The target was methionine--tRNA ligase, with this sequence: MSISYDDFKKLDLRVAKILKIEEIPGKTKIVKGEIDLGDETRDVIIGGAEFYEPEDLIGKTVIVVANLEPKKMAGVESNAMLLAADVNDKPFWLSVDPKVEPGTQIK

The starting binder was a nanobody, numbered here sequentially along its chain: EVQLVESGGGLVQPGGSLTLSCAASGFAVSNYNMAWYRQAPGKKRELVAYILTEDYKFYMKSVKGRFTISRDNAKNSVYLQMNSLRAEDTAVYYCAAWTNVGSGEYWGQGTLVTVSS

Here is the predicted structure of the unmutated complex.
């Protein structure tokens, strides 16, 4: 099933940088991340936490969809999602050259 | 124990400059990600600028070109040089530190910056 270009343009895709990681009590597969979107920071839920240490995530340049409808999970309201290649439930996050600043639009 | 102590806040006129200092004890600033946050009355605390352990620096759009973050390992301190100050920069400024290895984060007590005629 194909989508229109107008549908694609609805996505707010941006470069972001992971600044902080905070464990969520009682959760082993998700963490709370604070990401830099250039003009603001946001809290997001990051999956695949069982595969990575915070040092693998903090400072990483990532690609996010920034305009998802808000959803609350584990006490965290999230309206953005890191894009990843999914390999057997292990996420490999999409990235760009780290010299590309947070907030840069992806087209 | 770990401490962060901010200083350098005060009253300044619009267009003026201030330098904030954050003196750290109990750890080496070279090993920590460091940031300045601010909180205006009735608003949520917001990030202003950060410097990562590899000296990557970034500034929120509202302060880019006016503020400069720096680290002085010899004095174990982080600074925020604030130029061209505006009324909307009025806030309590906090220094924060965290590592990449999953420890919690540390915060100072804050220093008040007031930009007013």
């Amino acid at each position: 099933m194909s989508i229109s270009y107008d549908d694609f343009k609805k996505l707010d895709l941006r470069v972001a940088k992971i600044l902080k990681i905070e464990e969520i009590p009682g959760k082993t597969k998700i963490v709370k991340g604070e990401i830099d979107l250039g003009d603001e920071t946001r809290d997001v839920i990051i999956g695949g936490a069982e595969f990575y240490e915070p040092e693998d995530l903090i400072g990483k340049t990532v690609i996010v969809v920034a305009n998802l409808e808000p959803k609350k999970m584990a006490g965290v309201e999230s309206n953005a999602m890191l894009l990843a290649a999914d390999v057997n439930d292990k996420p490999f996050w999409l990235s760009v050259d780290p010299k590309v600043e947070p907030g840069t639009q992806i087209k | 124990e770990v401490q962060l102590v901010e200083s350098g806040g005060g009253l300044v006129q619009p267009g003026g400059s201030l330098t904030l200092s954050c003196a750290a004890s109990g750890f080496a600033v070279s090993n920590y990600n460091m940031a300045w946050y601010r909180q205006a009355p009735g608003k949520k605390r917001e990030l202003v600028a950060y410097i990562l352990t590899e000296d990557y620096k970034f500034y929120m759009k509202s302060v880019k070109g006016r503020f400069t973050i720096s680290r002085d390992n010899a004095k174990n301190s982080v600074y925020l040089q604030m130029n061209s100050l505006r009324a909307e920069d009025t806030a309590v400024y906090y220094c924060a530190a965290w590592t990449n290895v999953g420890s919690g984060e540390y915060w100072g007590q804050g220093t008040l910056v007031t930009v007013s005629s």

Nothing was measured in the lab; every structure and every effect on binding is a model's prediction.

## Mutant 1: N33Y

N33Y, in the nanobody's CDR1, lowered predicted affinity. It swapped a small amide for a large aromatic ring, but neither the parent sequence nor the mutant could be placed reliably on the target, so no contact explained the drop.

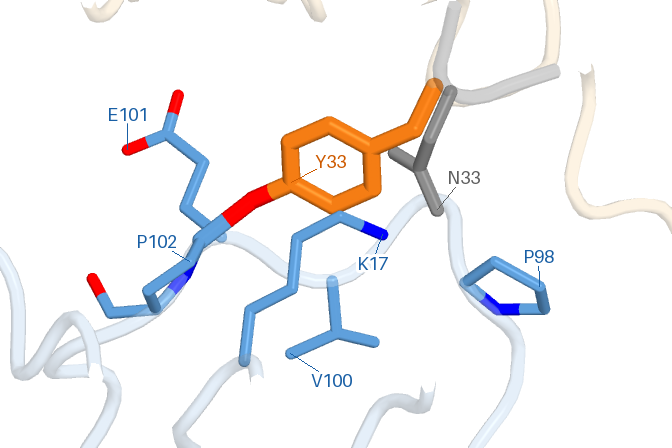
N33Y near target Lys17, Pro98, Val100, Glu101 and Pro102, with the parent laid onto the mutant's pose, the old side chain in gray, the new one in orange and the target's residues in blue. Only one of the repeated predictions is pictured each time, with dashes for its possible hydrogen bonds; the discussion ignores those that don't recur across predictions.

## Mutant 2: N100V

With N100V in CDR3, the modelled interaction got weaker. A branched, greasy valine replaced a polar asparagine, and the nanobody's position on the target stayed uncertain.

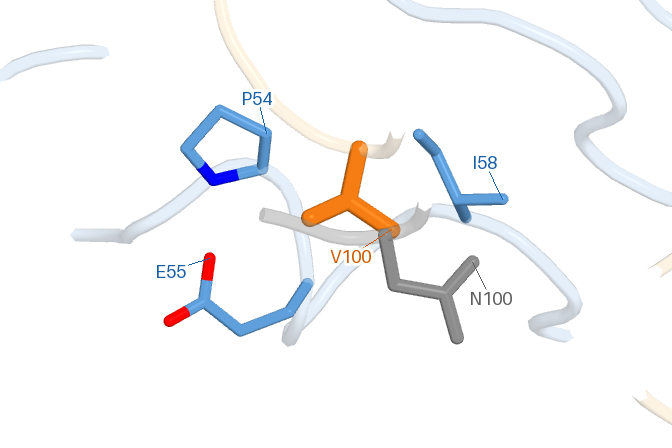
N100V beside target Pro54, Glu55 and Ile58.

## Mutant 3: G102I

The G102I mutant was predicted to bind worse. Isoleucine added bulk to CDR3 and allows fewer backbone shapes than glycine, but without a trustworthy pose it was unclear whether either mattered.

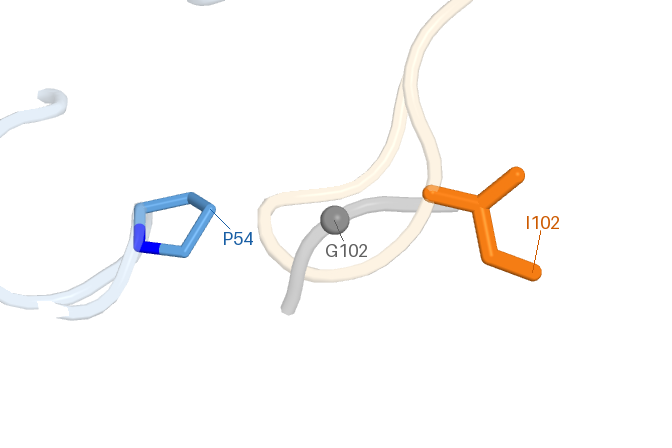
G102I with target Pro54.

## Mutant 4: W98D

W98D, near the start of CDR3, was predicted to destabilize the complex. Trading a broad indole ring for a short, charged side chain may have removed useful packing surface, though the binding mode was too uncertain to tell.

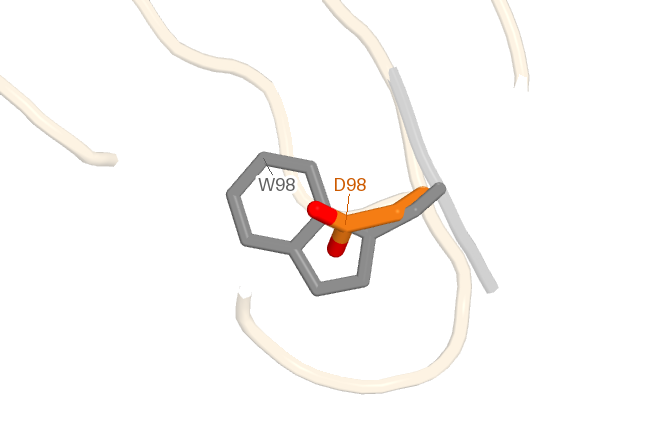
W98D, with the parent laid onto the mutant's pose and no target residue near enough to draw.

## Mutant 5: N100D

Predicted affinity was lower with N100D. Aspartate kept the shape of this CDR3 side chain while adding negative charge, a possible liability against an acidic target. There were no dependable contacts to check that idea against.

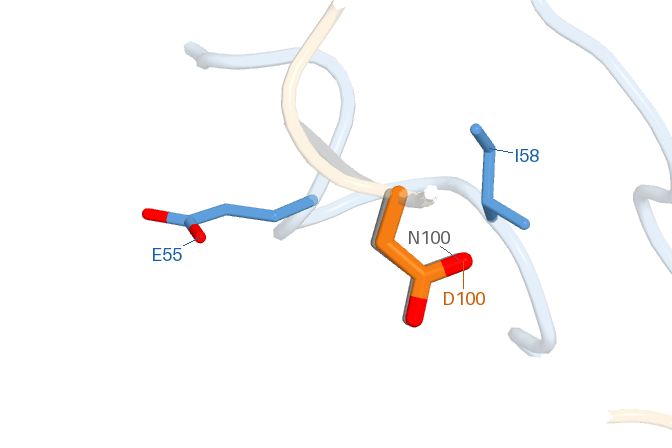
N100D next to target Glu55 and Ile58.

## Mutant 6: W98M

W98M weakened the modelled interaction. Methionine kept this CDR3 position hydrophobic, which suggested that greasiness alone could not stand in for tryptophan. The pose remained unresolved.

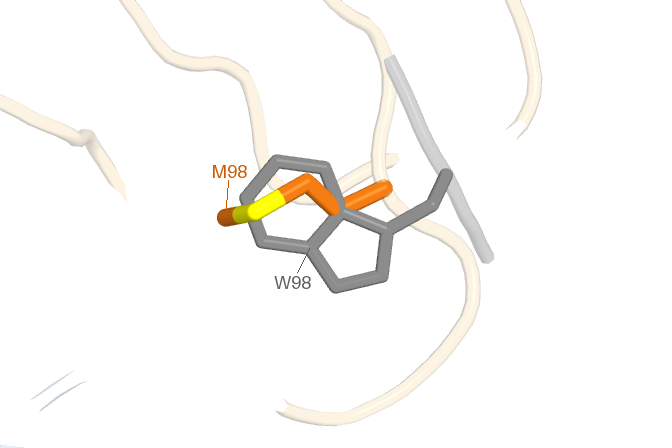
W98M, with the parent overlaid on the mutant's pose and no target residue within drawing range.

## Mutant 7: N100R

The nanobody carrying N100R was predicted to bind worse, and it had no settled position on the target. Hydrophobic, negative and positive replacements had now all fallen behind the binder's Asn100, hinting that a small, neutral, polar residue suited this spot.

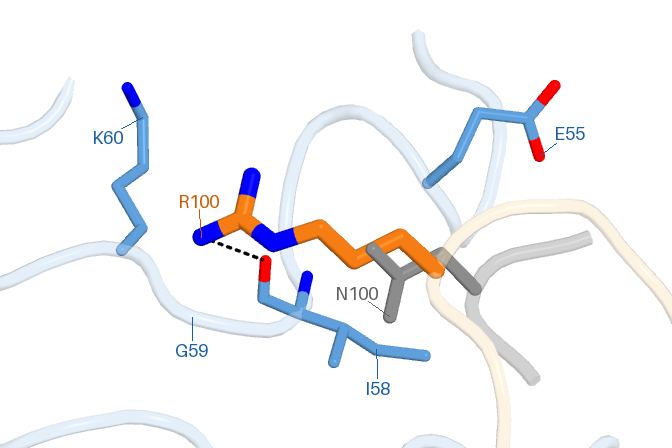
N100R alongside target Glu55, Ile58, Gly59 and Lys60.

## Mutant 8: F58I

In CDR2, F58I gave lower predicted affinity. A branched aliphatic side chain replaced a flat ring, but neither complex was defined well enough to show why that hurt.

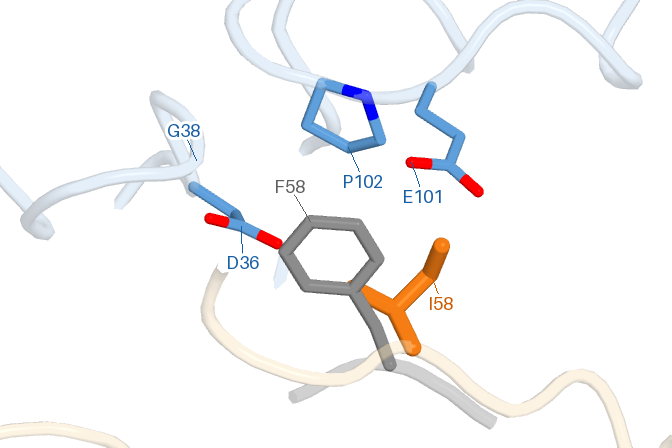
F58I with target Asp36, Gly38, Glu101 and Pro102.

## Mutant 9: L52K

The modelled interaction got weaker with L52K. Putting a long, positive lysine in place of a CDR2 leucine did not settle the pose, despite the target's many acidic residues. The starting nanobody was still the parent sequence.

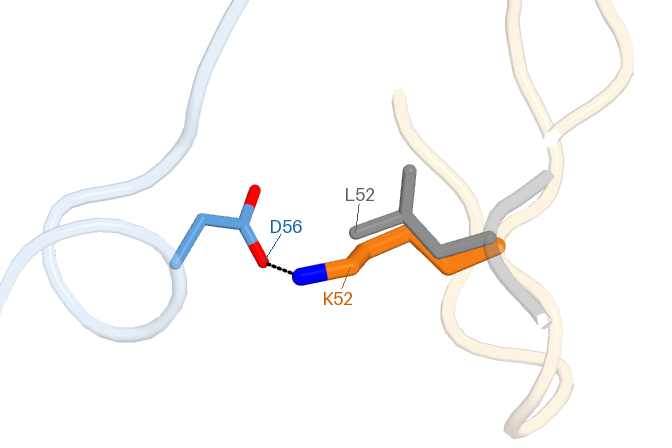
L52K near target Asp56, with the parent laid onto the mutant's pose.

## Mutant 10: V101G

The V101G mutant was predicted to bind far better and became the parent sequence. With valine at this CDR3 position the nanobody had no clear way of sitting on the target, whereas with glycine it took up a well-defined pose.

The binder's Gly101 only grazed target Pro54, so direct contact was unlikely to account for so large a gain. More plausibly, removing the branched side chain relieved crowding or let the loop bend into a shape that valine disfavored.

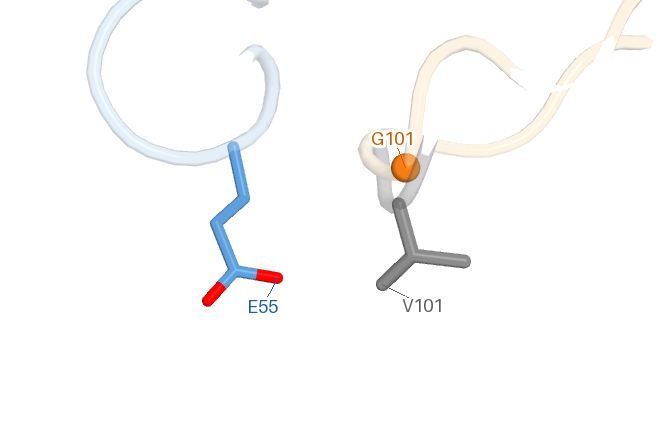
V101G beside target Glu55.

## Mutant 11: N33D

Predicted affinity was far lower with N33D. In the parent sequence, Asn33 of CDR1 lightly brushed target Ile58; with aspartate, the complex was no longer reliably modelled. The two side chains are almost the same size, so the likely cost was placing a charge beside a hydrophobic residue, with acidic target surface around it.

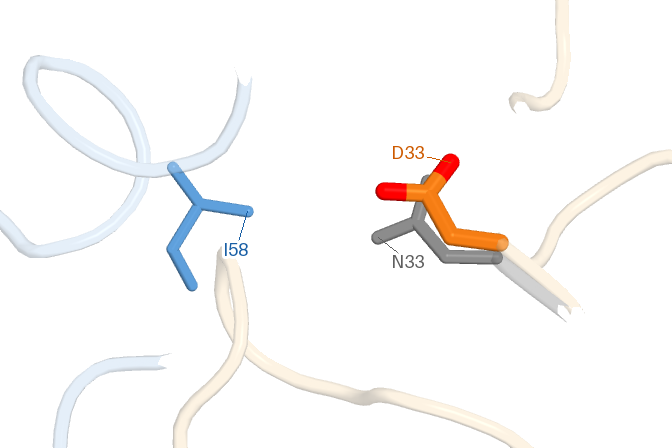
N33D next to target Ile58, with the mutant laid onto the parent's pose.

## Mutant 12: F58W

F58W was predicted to destabilize the complex severely. The binder's Phe58 had rested against target Asp36, Gly38, Glu101 and Pro102, and with tryptophan the whole pose became uncertain. The larger ring system may not have fitted among those residues.

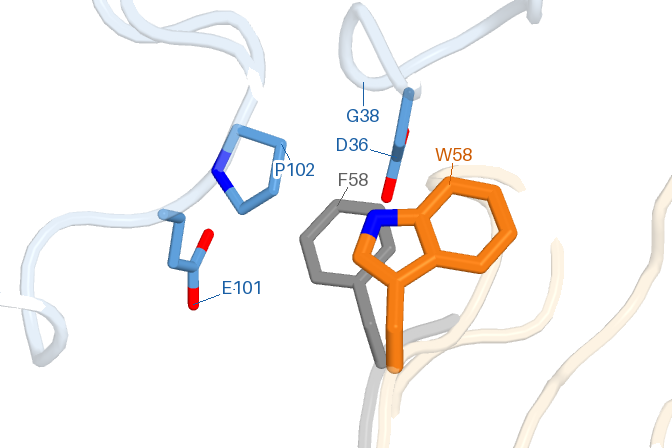
F58W among target Asp36, Gly38, Glu101 and Pro102.

## Mutant 13: G102Y

G102Y made the modelled interaction stronger and joined V101G in the parent sequence. Gly102 in CDR3 had made only glancing contact with target Ile21, Pro54 and Ile58. Tyrosine lay against target Ile21, Glu22, Glu23, Val31 and Pro54, although elsewhere the binder's Tyr50 lost its packing against target Lys17.

Tyrosine probably suited this mixed patch because its ring can cover nonpolar surface while its hydroxyl tolerates charged neighbors. Isoleucine had done worse than glycine here, but with the binder's Val101 still present, so the two replacements were not directly comparable.

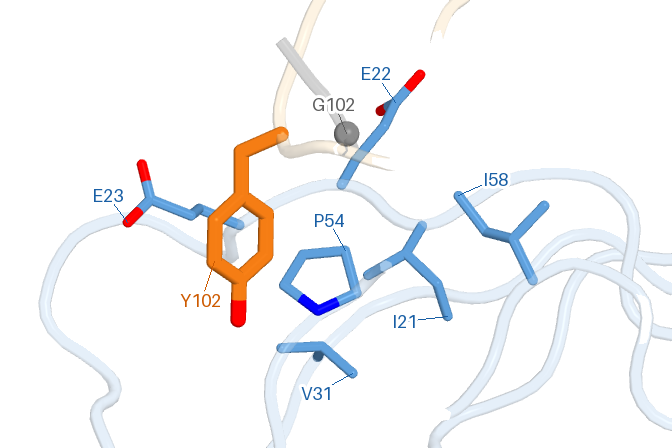
G102Y with target Ile21, Glu22, Glu23, Val31, Pro54 and Ile58.

## Mutant 14: F58N

Predicted affinity was higher with F58N, and the mutation was carried forward. The binder gave up the phenyl ring's packing against target Asp36, Gly38 and Glu101, but Asn58 stayed against target Pro102 and formed a hydrogen bond to Asp36.

The neighboring framework also engaged. The binder's Met60 met target Glu40, while its Lys61 leaned on target Asp39 and made a backbone-to-backbone hydrogen bond with Gly38. A compact hydrogen-bond donor may have matched this acidic edge and let the framework draw closer, a combination that neither isoleucine nor tryptophan offered.

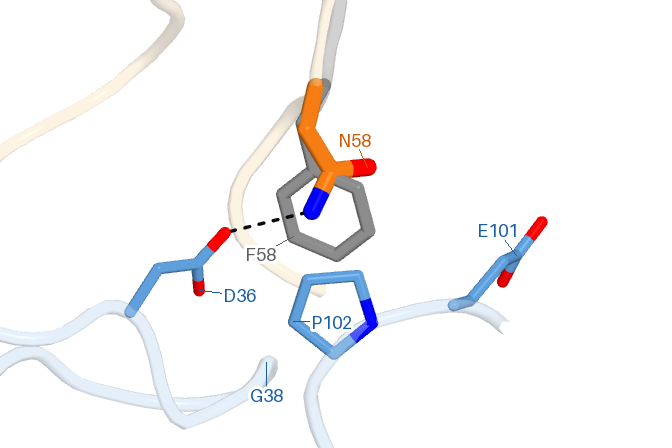
F58N beside target Asp36, Gly38, Glu101 and Pro102.

## Mutant 15: W98Y

With W98Y, the nanobody was predicted to bind far worse. Trp98 in CDR3 had hydrogen-bonded to the backbone of target Leu19 and pressed against both Leu19 and Lys20. Tyrosine preserved the hydrogen bond and the Lys20 contact but lost the packing on Leu19. A new contact between the binder's Met60 and target Thr41 did not compensate.

Covering the target's leucine probably required the full indole ring, a reading consistent with the earlier results for aspartate and methionine.

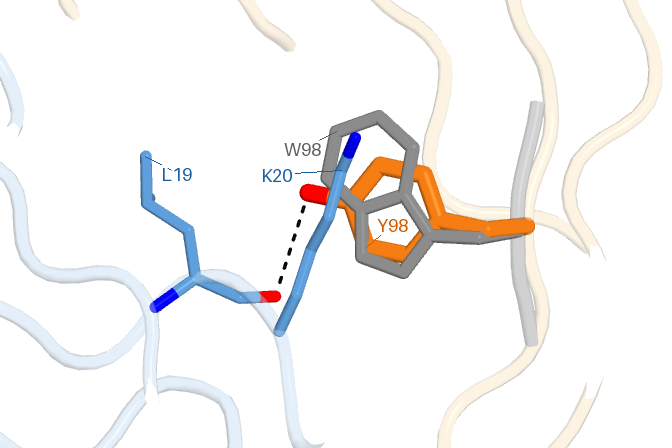
W98Y with target Leu19 and Lys20.

## Mutant 16: N58R

N58R weakened the modelled interaction. Locally the arginine looked attractive: it replaced the hydrogen bond to target Asp36 with a salt bridge, hydrogen-bonded to the backbone of target Gly38 and stayed against Pro102.

However, the binder's Met60 came away from target Glu40, and its Lys61 lost the backbone hydrogen bond to target Gly38. The longer side chain may have held the framework off the target, costing more than an exposed salt bridge could return.

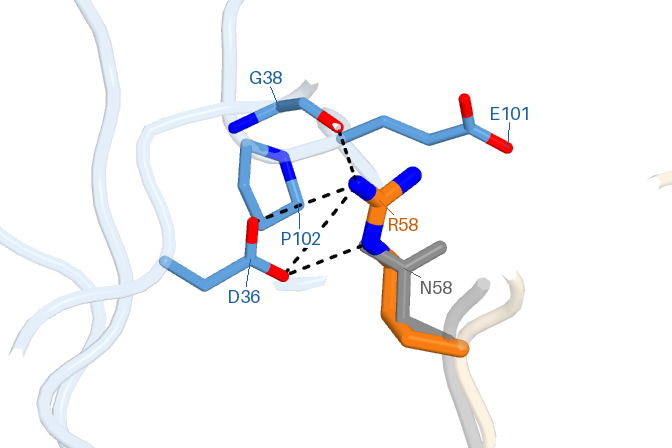
N58R near target Asp36, Gly38, Glu101 and Pro102.

## Mutant 17: T53I

T53I left predicted affinity essentially unchanged and was not kept. Neither threonine nor isoleucine at this CDR2 position made lasting contact with the target, which probably explained why losing the hydroxyl mattered so little.

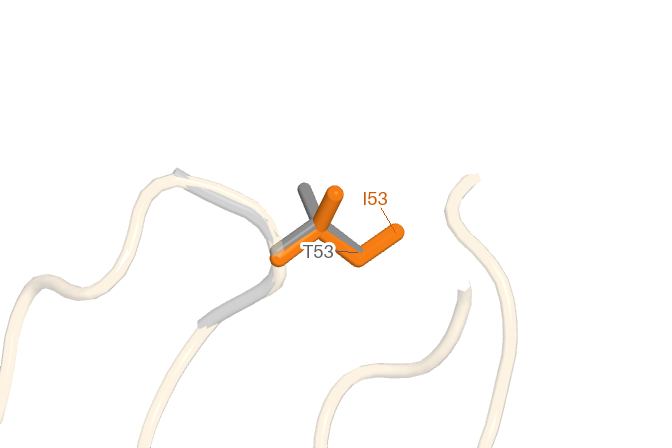
T53I, with no target residue close enough to be shown.

## Mutant 18: Y50M

The modelled interaction got much weaker with Y50M. Tyr50 in CDR2 had sat against target Leu19 and Asp36 and hydrogen-bonded to the aspartate; with methionine, the nanobody could no longer be placed with confidence. Methionine has neither the rigid ring nor the hydroxyl, and either loss could have been responsible.

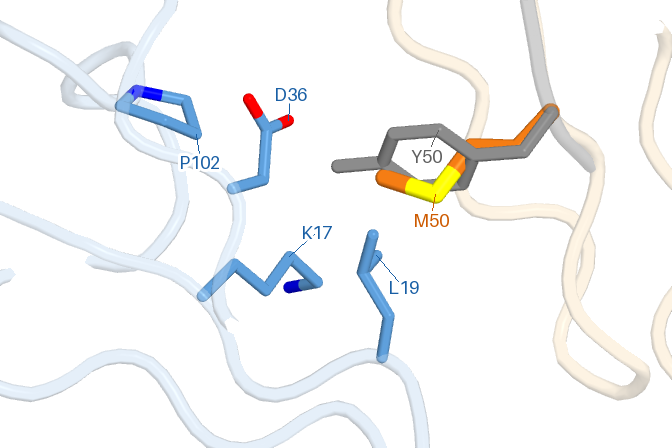
Y50M with target Lys17, Leu19, Asp36 and Pro102.

## What this target wants from a binder

The best-ranked nanobody carried F58N/V101G/G102Y and was predicted to bind far better than the starting one. Its sequence was: EVQLVESGGGLVQPGGSLTLSCAASGFAVSNYNMAWYRQAPGKKRELVAYILTEDYKNYMKSVKGRFTISRDNAKNSVYLQMNSLRAEDTAVYYCAAWTNGYSGEYWGQGTLVTVSS

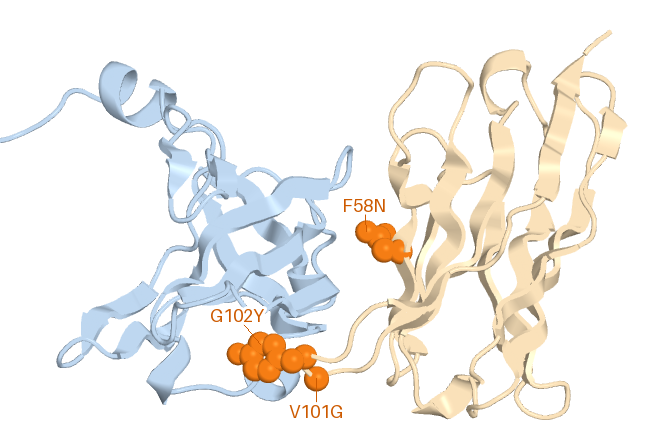
The whole final complex, with the target in pale blue, the nanobody in pale orange and the side chains changed by F58N/V101G/G102Y as orange spheres.

The predictions favor aromatic side chains along the target's strand around Leu19. The binder's Trp98 covered target Leu19 and Lys20 while bonding to the strand's backbone, and its Tyr50 spanned target Leu19 and Asp36. Its Tyr102 covered the patch around target Ile21, Val31 and Pro54, and its Tyr56 rested on target Lys17. Within CDR3, the predictions also favor glycine at 101, probably for room or loop shape, and asparagine at 100, which lay against target Glu55 and Ile58 and paired its backbone with that of Glu55.

At the target's acidic stretch from Asp36 to Glu40, they favor a small, neutral hydrogen-bond donor at binder position 58, with framework Met60 and Lys61 close enough to touch the target. Other binder residues completed the interface: Tyr37 hydrogen-bonded to target Lys20, Leu47 met target Thr41, and Lys64 and Glu105 formed salt bridges with target Glu101 and Lys20, respectively. The binder's Glu105 also sat near the like charges of target Glu22 and Glu34, though no mutant tested whether that carried a cost.

In the binder, the predictions argue against valine at 101, aspartate at 33, bulky or long side chains at 58, and giving up Trp98 or Tyr50, even for another aromatic or hydrophobic residue of the kinds tried here. They favor side chains that fit their own patch of the target while leaving their neighbors room to make contact.